# Side-chain changes at a minibinder's interface with ChpT

The starting design was a 77-residue minibinder with three helices. The first two lay against a largely hydrophobic, helical face of the target, while the third made no steady contact. The target was the C-terminal domain-containing histidine phosphotransferase ChpT from Roseivivax. All structures and binding effects here were predicted by computation, and none is an experimental result.

Target: MSELATLDGRDVDLAGLIGARICHDLISPIGAIGNGLELLELSGASDHTPEMTLVAESQRACVARIGFFRVAFGPAGADALIAPADADRLIADFARDGRTSPVWRVETALSRAELRFGFLAYLCLDTALPRRCSVEMRHEGGRWQLLTQGALPRLDKALWGGLTDPGQTLEVTPATVQFALLAEAARTAGRDIRLDVDAEAVTLFI

Starting design: MKYVKKFLKKLKEVLDALVDKMPDDKFKVAEKLIKNLKKDFRLLGDFFPEEYMDEFDEAFKKAEKKLKKKYKKKKKK

Predicted starting complex, target first:
């Protein structure tokens, strides 16, 4: 059976929210494949590089989202370490058309369970940051540090309070399910989450 | 679940378009795209109940079957 069905007392709700999030995020690139095919048909030609490029790029966007979500939302997984270049490619490909850009500074191979922390943290920060911000991602001494410059104009205090206070119940939607997942993963692993905000920088520690 | 049904509908529409709207000289490209999407979507098994994964598989099987029939029809000419 799916390991997602066993998430801490709220398994049915979280599993449904995860599925809804994945489907929601895949609708756009799937639709873009259709748009490229429609343009190809309307042109009536057999060699339309821009239309075929759109189809190919849109298919790659689907692959990128699937690969990223398997790490961020999937079970901890057993075993294999993921090379830093491969992890960089996973999150960079996912974020290519997104609001913010990850800057991968991780130099060690990490398990899927450890990468899950970093990927979920990135999704949480992305909700609070303005467009075109970079998020520098480091992993040193067994701990994550995600650093970005600037203010948090979209910070949801309830979501972040629930993330940093392990006693609080989080209410999430498909768009914010990463907060519930990160909180649960941190609680299970006995890890504290801290968000330091000052005038010029925001740092998330896990 | 609203988004799952919406996604499945969109997926079926796109798979039909891959079969119907891809130019005749790009049949191999269409075949590869369907095969690659099928492979990638099977990786979602950890996130969905088996009945939804069965619906995904059926949509891909149907598209593959339609494409093979269309290709045989073209070679017969």
């Amino acid at each position: 059976m799916s390991e997602l069905a066993t998430l801490d007392g709220r398994d049915v709700d979280l599993a449904g929210l995860i599925g809804a999030r994945i489907c929601h995020d895949l609708i756009s690139p799937i639709g873009a494949i259709g748009n490229g095919l429609e343009l190809l048909e309307l042109s009536g030609a057999s060699d339309h590089t821009p239309e075929m490029t759109l189809v190919a790029e849109s298919q790659r966007a689907c692959v990128a989202r699937i690969g990223f979500f398997r790490v961020a939302f999937g079970p901890a997984g057993a075993d294999a370490l993921i090379a830093p270049a491969d992890a960089d490619r996973l999150i960079a490909d996912f974020a290519r058309d997104g609001r913010t850009s990850p800057v991968w500074r991780v130099e060690t191979a990490l398990s899927r369970a450890e990468l899950r922390f970093g990927f979920l943290a990135y999704l949480c920060l992305d909700t609070a940051l303005p467009r075109r911000c970079s998020v520098e991602m480091r992993h040193e001494g067994g701990r994550w540090q995600l650093l970005t410059q600037g203010a948090l104009p979209r910070l949801d205090k309830a979501l972040w309070g629930g993330l940093t206070d392990p006693g609080q119940t989080l209410e999430v939607t498909p768009a914010t399910v990463q907060f519930a997942l990160l909180a649960e993963a941190a609680r299970t692993a006995g890890r504290d989450i801290r968000l330091d905000v000052d005038a010029e920088a925001v740092t998330l520690f896990i | 679940m609203k988004y799952v049904k919406k996604f499945l509908k969109k997926l079926k529409e796109v798979l039909d378009a891959l079969v119907d709207k891809m130019p005749d000289d790009k049949f191999k490209v269409a075949e590869k795209l369907i095969k690659n999407l099928k492979k990638d979507f099977r990786l979602l098994g950890d996130f969905f109940p088996e009945e939804y994964m069965d619906e995904f598989d059926e949509a891909f099987k149907k598209a593959e079957k339609k494409l093979k029939k269309k290709y045989k029809k073209k070679k017969k000419k």

Binder helix 1 ran along the target from A20 to E41, with binder F7 against C23, L26, I27 and I30. From helix 2, binder F41, L44 and F47 covered a neighbouring surface that included target I22, I66 and F73. Each mutant was made from the running best and compared with it, and every change names a binder residue.

## Along the two contact helices

The first mutant, K10P with L43I and F47A, was predicted to bind far worse. No reliable bound arrangement emerged. Binder K10 had rested on target I30 and G31, L43 on R70, and F47 on I18, I22, F69, R70, F73 and G74. Proline can disrupt a helix and alanine cannot fill the space of a ring, but the individual effects could not be separated.

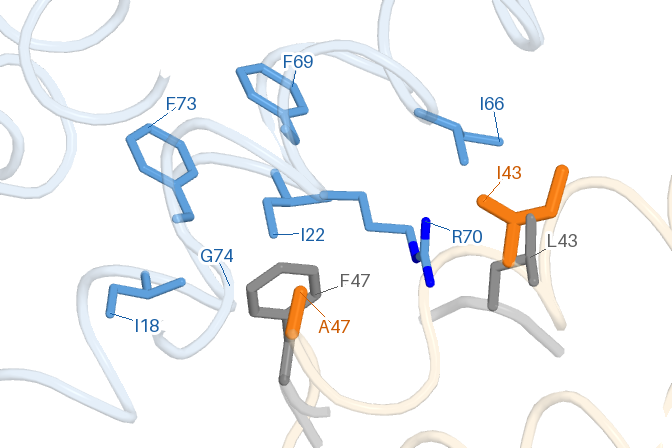
F47A and L43I near target I18, I22, R70 and F73, with old side chains in gray, new ones in orange and target residues in blue. The close-ups each come from a single predicted structure, whose polar contacts are dashed; the discussion ignores those that don't recur across predictions.

M1A, D25R and L43E together were predicted to be harmless. Binder A1 lost methionine's packing on target G16 and A20. In the loop after helix 1, R25 replaced a like-charge encounter with a salt bridge to target D47, also touching S46 and hydrogen bonding to the A45 backbone. Binder E43 formed a salt bridge with target R70. These attractive pairings brought no net gain, so the starting design stayed.

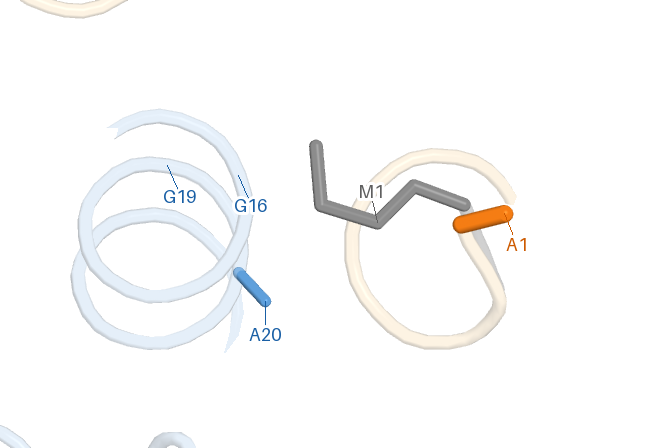
M1A beside target G16, G19 and A20.

For K10Y, L18F and F41S, the prediction was much worse binding. The model could not settle on a placement, leaving the new contacts unknown. Binder K10 had touched target I30 and G31, L18 had met target L37, and F41 had spanned L26, I30 and I66. Putting a small polar serine on that hydrophobic patch was a plausible cause, though either new ring could have contributed.

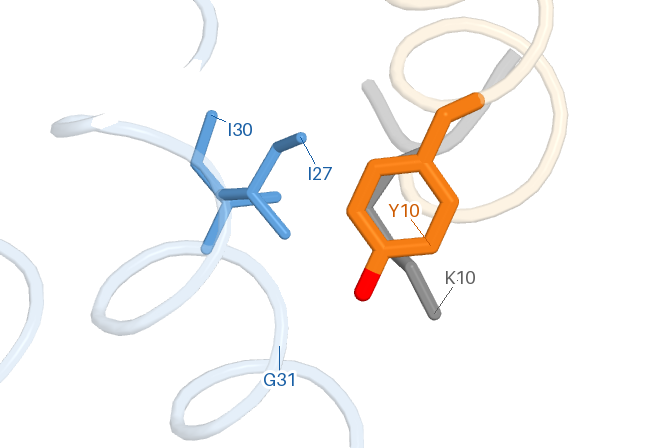
K10Y near target I27, I30 and G31.

Y3F made no appreciable difference to predicted binding. The helix 1 ring still packed on target A20 and H24, suggesting that the hydroxyl was dispensable. Binder M1 also lost its contacts with target G16 and A20.

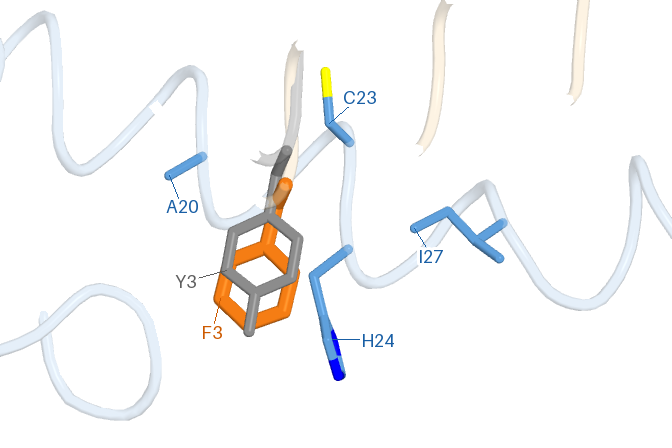
Y3F with target A20, C23, H24 and I27.

Combining K10L, K21I and D46E was predicted to be very harmful. The complex could not be modelled with confidence. Isoleucine could not reproduce binder K21's salt bridges with target E38 and E41, whereas binder D46 had only grazed target P75. Binder K10 had now been replaced in every mutant without a dependable placement, but always alongside other changes, so its role remained uncertain.

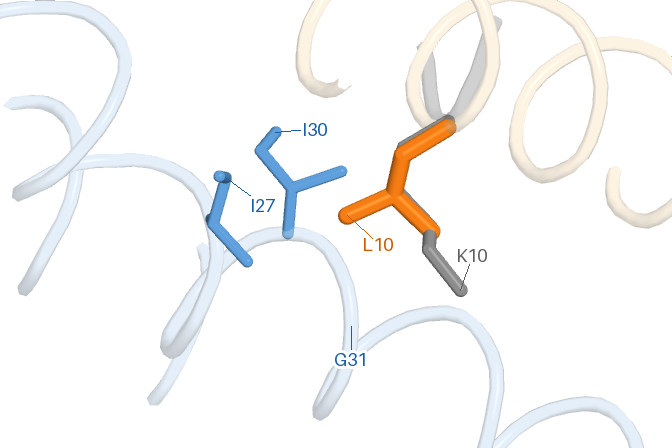
K10L alongside target I27, I30 and G31.

F7M, L11F and F48M left predicted binding about level. Binder M7 retained the packing on target C23, L26, I27 and I30, so a flexible hydrophobic chain apparently could stand in for the ring. Binder F11, like the leucine, only brushed target I30. Just past helix 2, M48 kept target C23 but gave up G19 and I22.

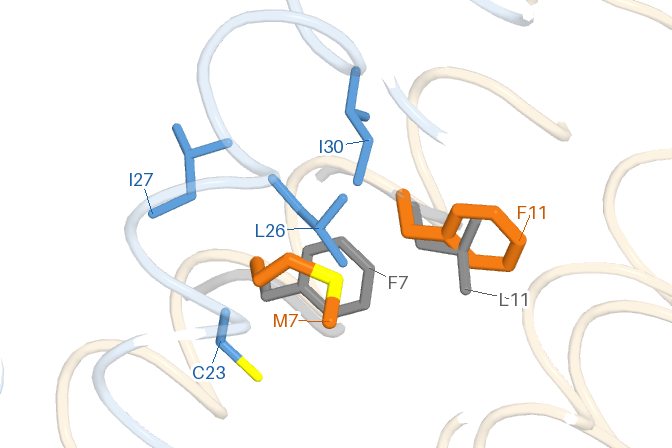
F7M and L11F near target C23, L26, I27 and I30.

## Helix 2 and the N terminus

F47N was predicted to bind worse. Asparagine kept contact with target I18 and hydrogen bonded to the F73 backbone, but the ring's packing on I22, F69, R70, F73 and G74 was gone. A polar bond apparently could not replace broad nonpolar coverage.

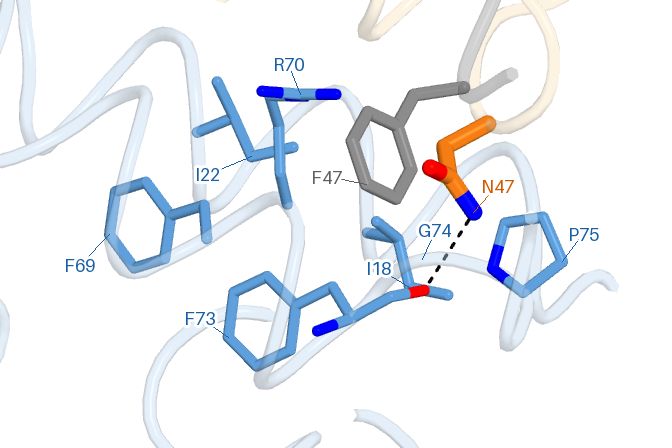
F47N among target I18, I22, F69, R70 and F73.

D40E was predicted to be helpful and became the running best. Aspartate had barely reached target Q59, V63 and I66, whereas glutamate packed on V63. Its extra methylene probably supplied the reach without altering the charge, and glutamate also suits helices better. Elsewhere, binder Y3 picked up a contact with target P174.

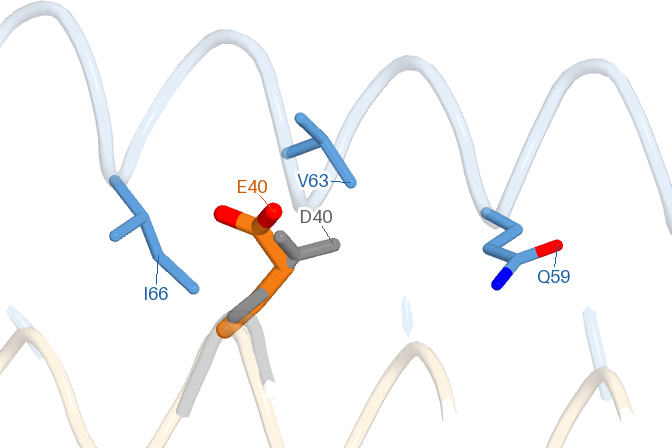
D40E beside target Q59, V63 and I66.

With M1S, L43K and P49S added, the design was predicted to bind better, and all three were carried forward with D40E. Binder S1 merely grazed target A20, where methionine had packed on G16 and A20, and position 49 had no steady contact before or after. Binder K43 kept the packing on target R70 and gained a backbone hydrogen bond to it, despite bringing positive charges together. That bond may have helped, as might freeing the loop of its proline, but no change was tested alone.

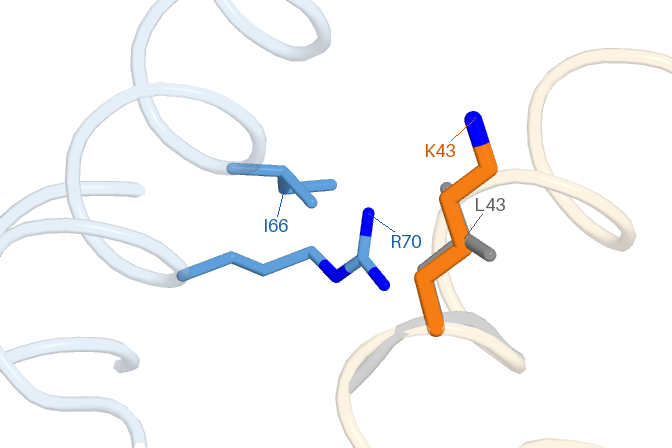
L43K next to target I66 and R70.

## The inner faces and the outer helix

F7S was predicted to be harmful. Serine still touched target C23 and I27 but no longer reached L26 or I30. Elsewhere, binder K21 lost target L37, while binder K26 gained a salt bridge with target D47 and binder L37 touched I33. Since methionine had been tolerated, position 7 seemed to need hydrophobic bulk more than aromaticity.

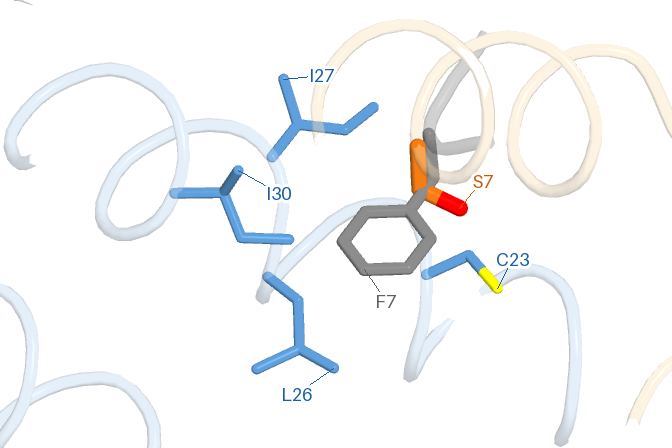
F7S facing target C23, L26, I27 and I30.

The mutant with Y3D, E50K and Y71Q was predicted to bind about as well as the running best. Binder D3 kept target A20 and lost H24, while positions 50 and 71, in helix 3, stayed out of steady contact. Binder F41 gained target C62, D46 gained P75 and K10 lost G31, with no net effect.

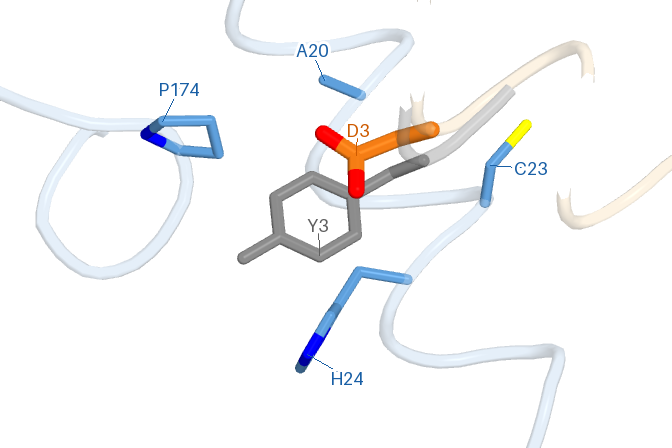
Y3D near target A20, C23, H24 and P174.

Alone, E50K was predicted to be harmless. Neither side chain engaged the target, which probably explained why reversing the charge mattered so little. Binder D46 again settled on target P75.

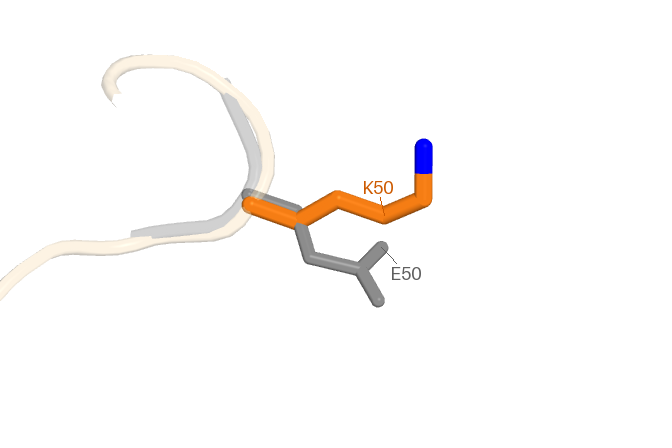
E50K, with no target residue close enough to be drawn.

K6V, M22E and F47Y were together predicted to bind far worse. Binder V6 kept lysine's contact with target I27. Binder Y47 preserved the ring's packing and added hydrogen bonds to the target R70 and G74 backbone. Binder E22, however, lost methionine's hold on target L37 and M52, and binder A17 and L37 also lost contacts. A charge facing that hydrophobic patch was the likeliest culprit, although the other changes could not be cleared.

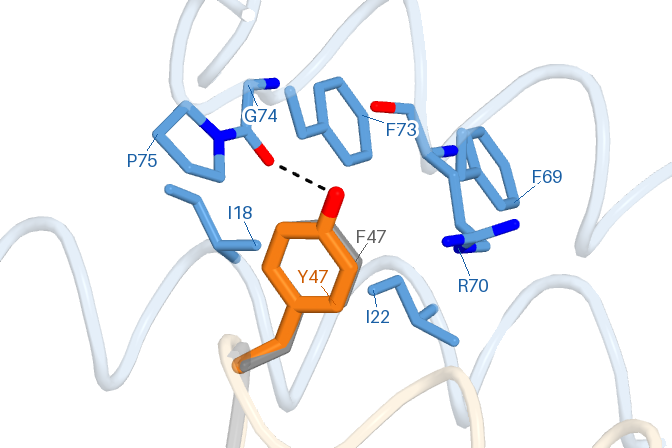
F47Y among target I18, I22, R70, F73 and G74.

Predicted binding hardly moved with Y3D, E64M and K75R. Binder D3 again kept target A20 without H24, and the helix 3 positions had no steady contacts in either form. Binder D46 gained target P75, K10 lost G31 and M22 lost L37, so part of that methionine's packing seemed expendable.

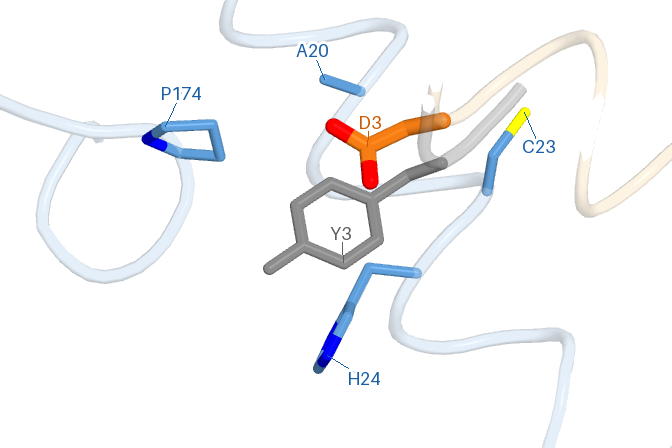
Y3D with target A20, C23, H24 and P174.

V14A was predicted to be neutral. Alanine, in helix 1, still packed on target I30 and I33, though not G34. Binder K10 lost target G31, but L18 gained I33, perhaps making up for the smaller side chain.

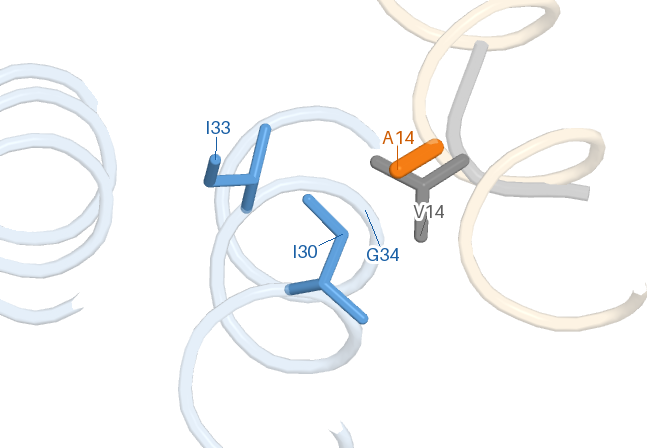
V14A against target I30, I33 and G34.

By itself, Y3D was also predicted to be harmless. Contact with target H24 went and A20 remained, while binder L37 and F41 gained target C62, D46 gained P75 and K10 lost G31. Tolerating both phenylalanine and aspartate suggested that this position contributed little.

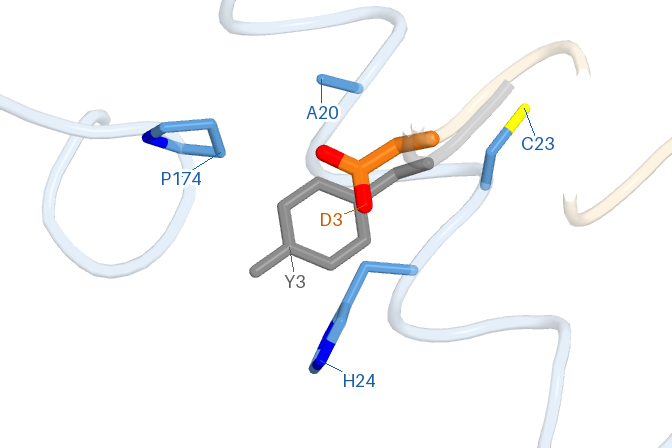
Y3D beside target A20, C23, H24 and P174.

The binder change K70R had no evident effect on predicted binding. It preserved a positive charge in helix 3, and neither residue made steady contact with the target.

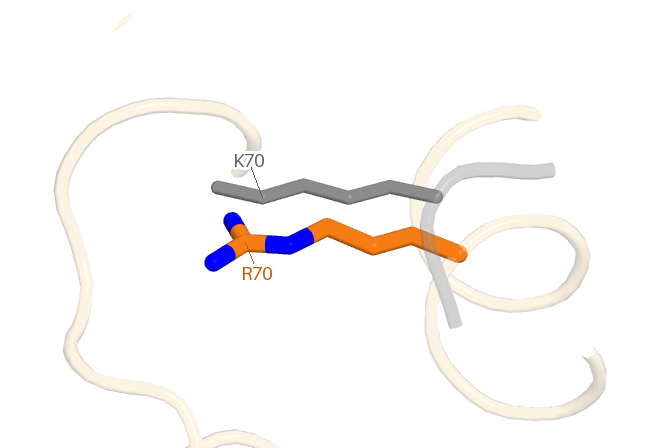
Binder K70R, with no target residue near enough to be shown.

L44F was predicted to be severely harmful. The helix 2 ring kept leucine's contacts with target I22 and I66 and added F69 and R70, while binder L11 gained I30. The contacts alone did not explain the loss, but the larger, rigid side chain may have crowded a site that leucine already filled.

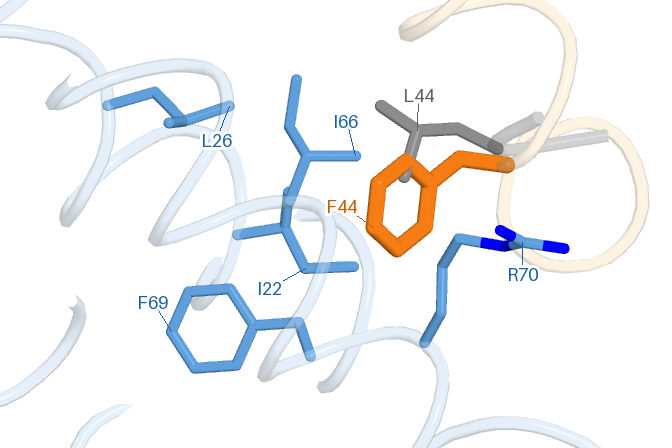
L44F among target I22, L26, I66, F69 and R70.

## The whole interface

The best design overall carried M1S, D40E, L43K and P49S. It was predicted to bind far better than the start, with a confidently modelled interface.

Final design: SKYVKKFLKKLKEVLDALVDKMPDDKFKVAEKLIKNLKKEFRKLGDFFSEEYMDEFDEAFKKAEKKLKKKYKKKKKK

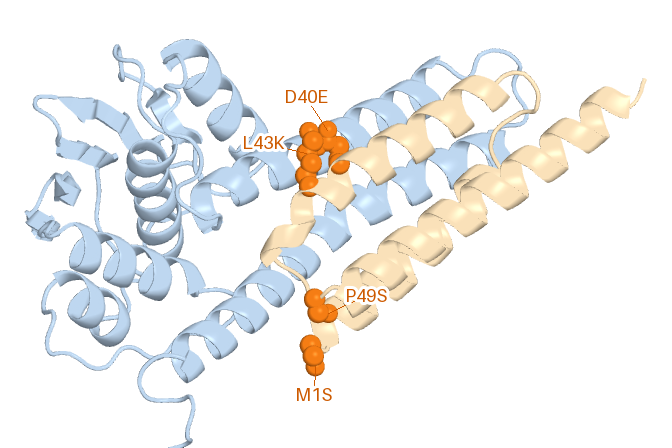
The final complex, with the target pale blue, the binder pale orange and side chains that differ from the start as orange spheres.

The predictions favored hydrophobic side chains sized to their sites: phenylalanine or methionine at binder position 7 against target L26 and I30, leucine at 44 against I22 and I66, and phenylalanine at 47 against I18, I22 and F73. At the edge, they favored glutamate at 40, reaching target V63, and lysine at 43 when accompanied by S1 and S49. Binder F41, M22, K10 and K21, with its salt bridges to target E38 and E41, looked worth keeping, though the evidence came only from combined changes. Position 3 and the tested helix 3 sites were permissive, and 14 accepted alanine. The changes to avoid were small polar residues at 7 or 47, a ring at 44 and, less certainly, a charge at 22.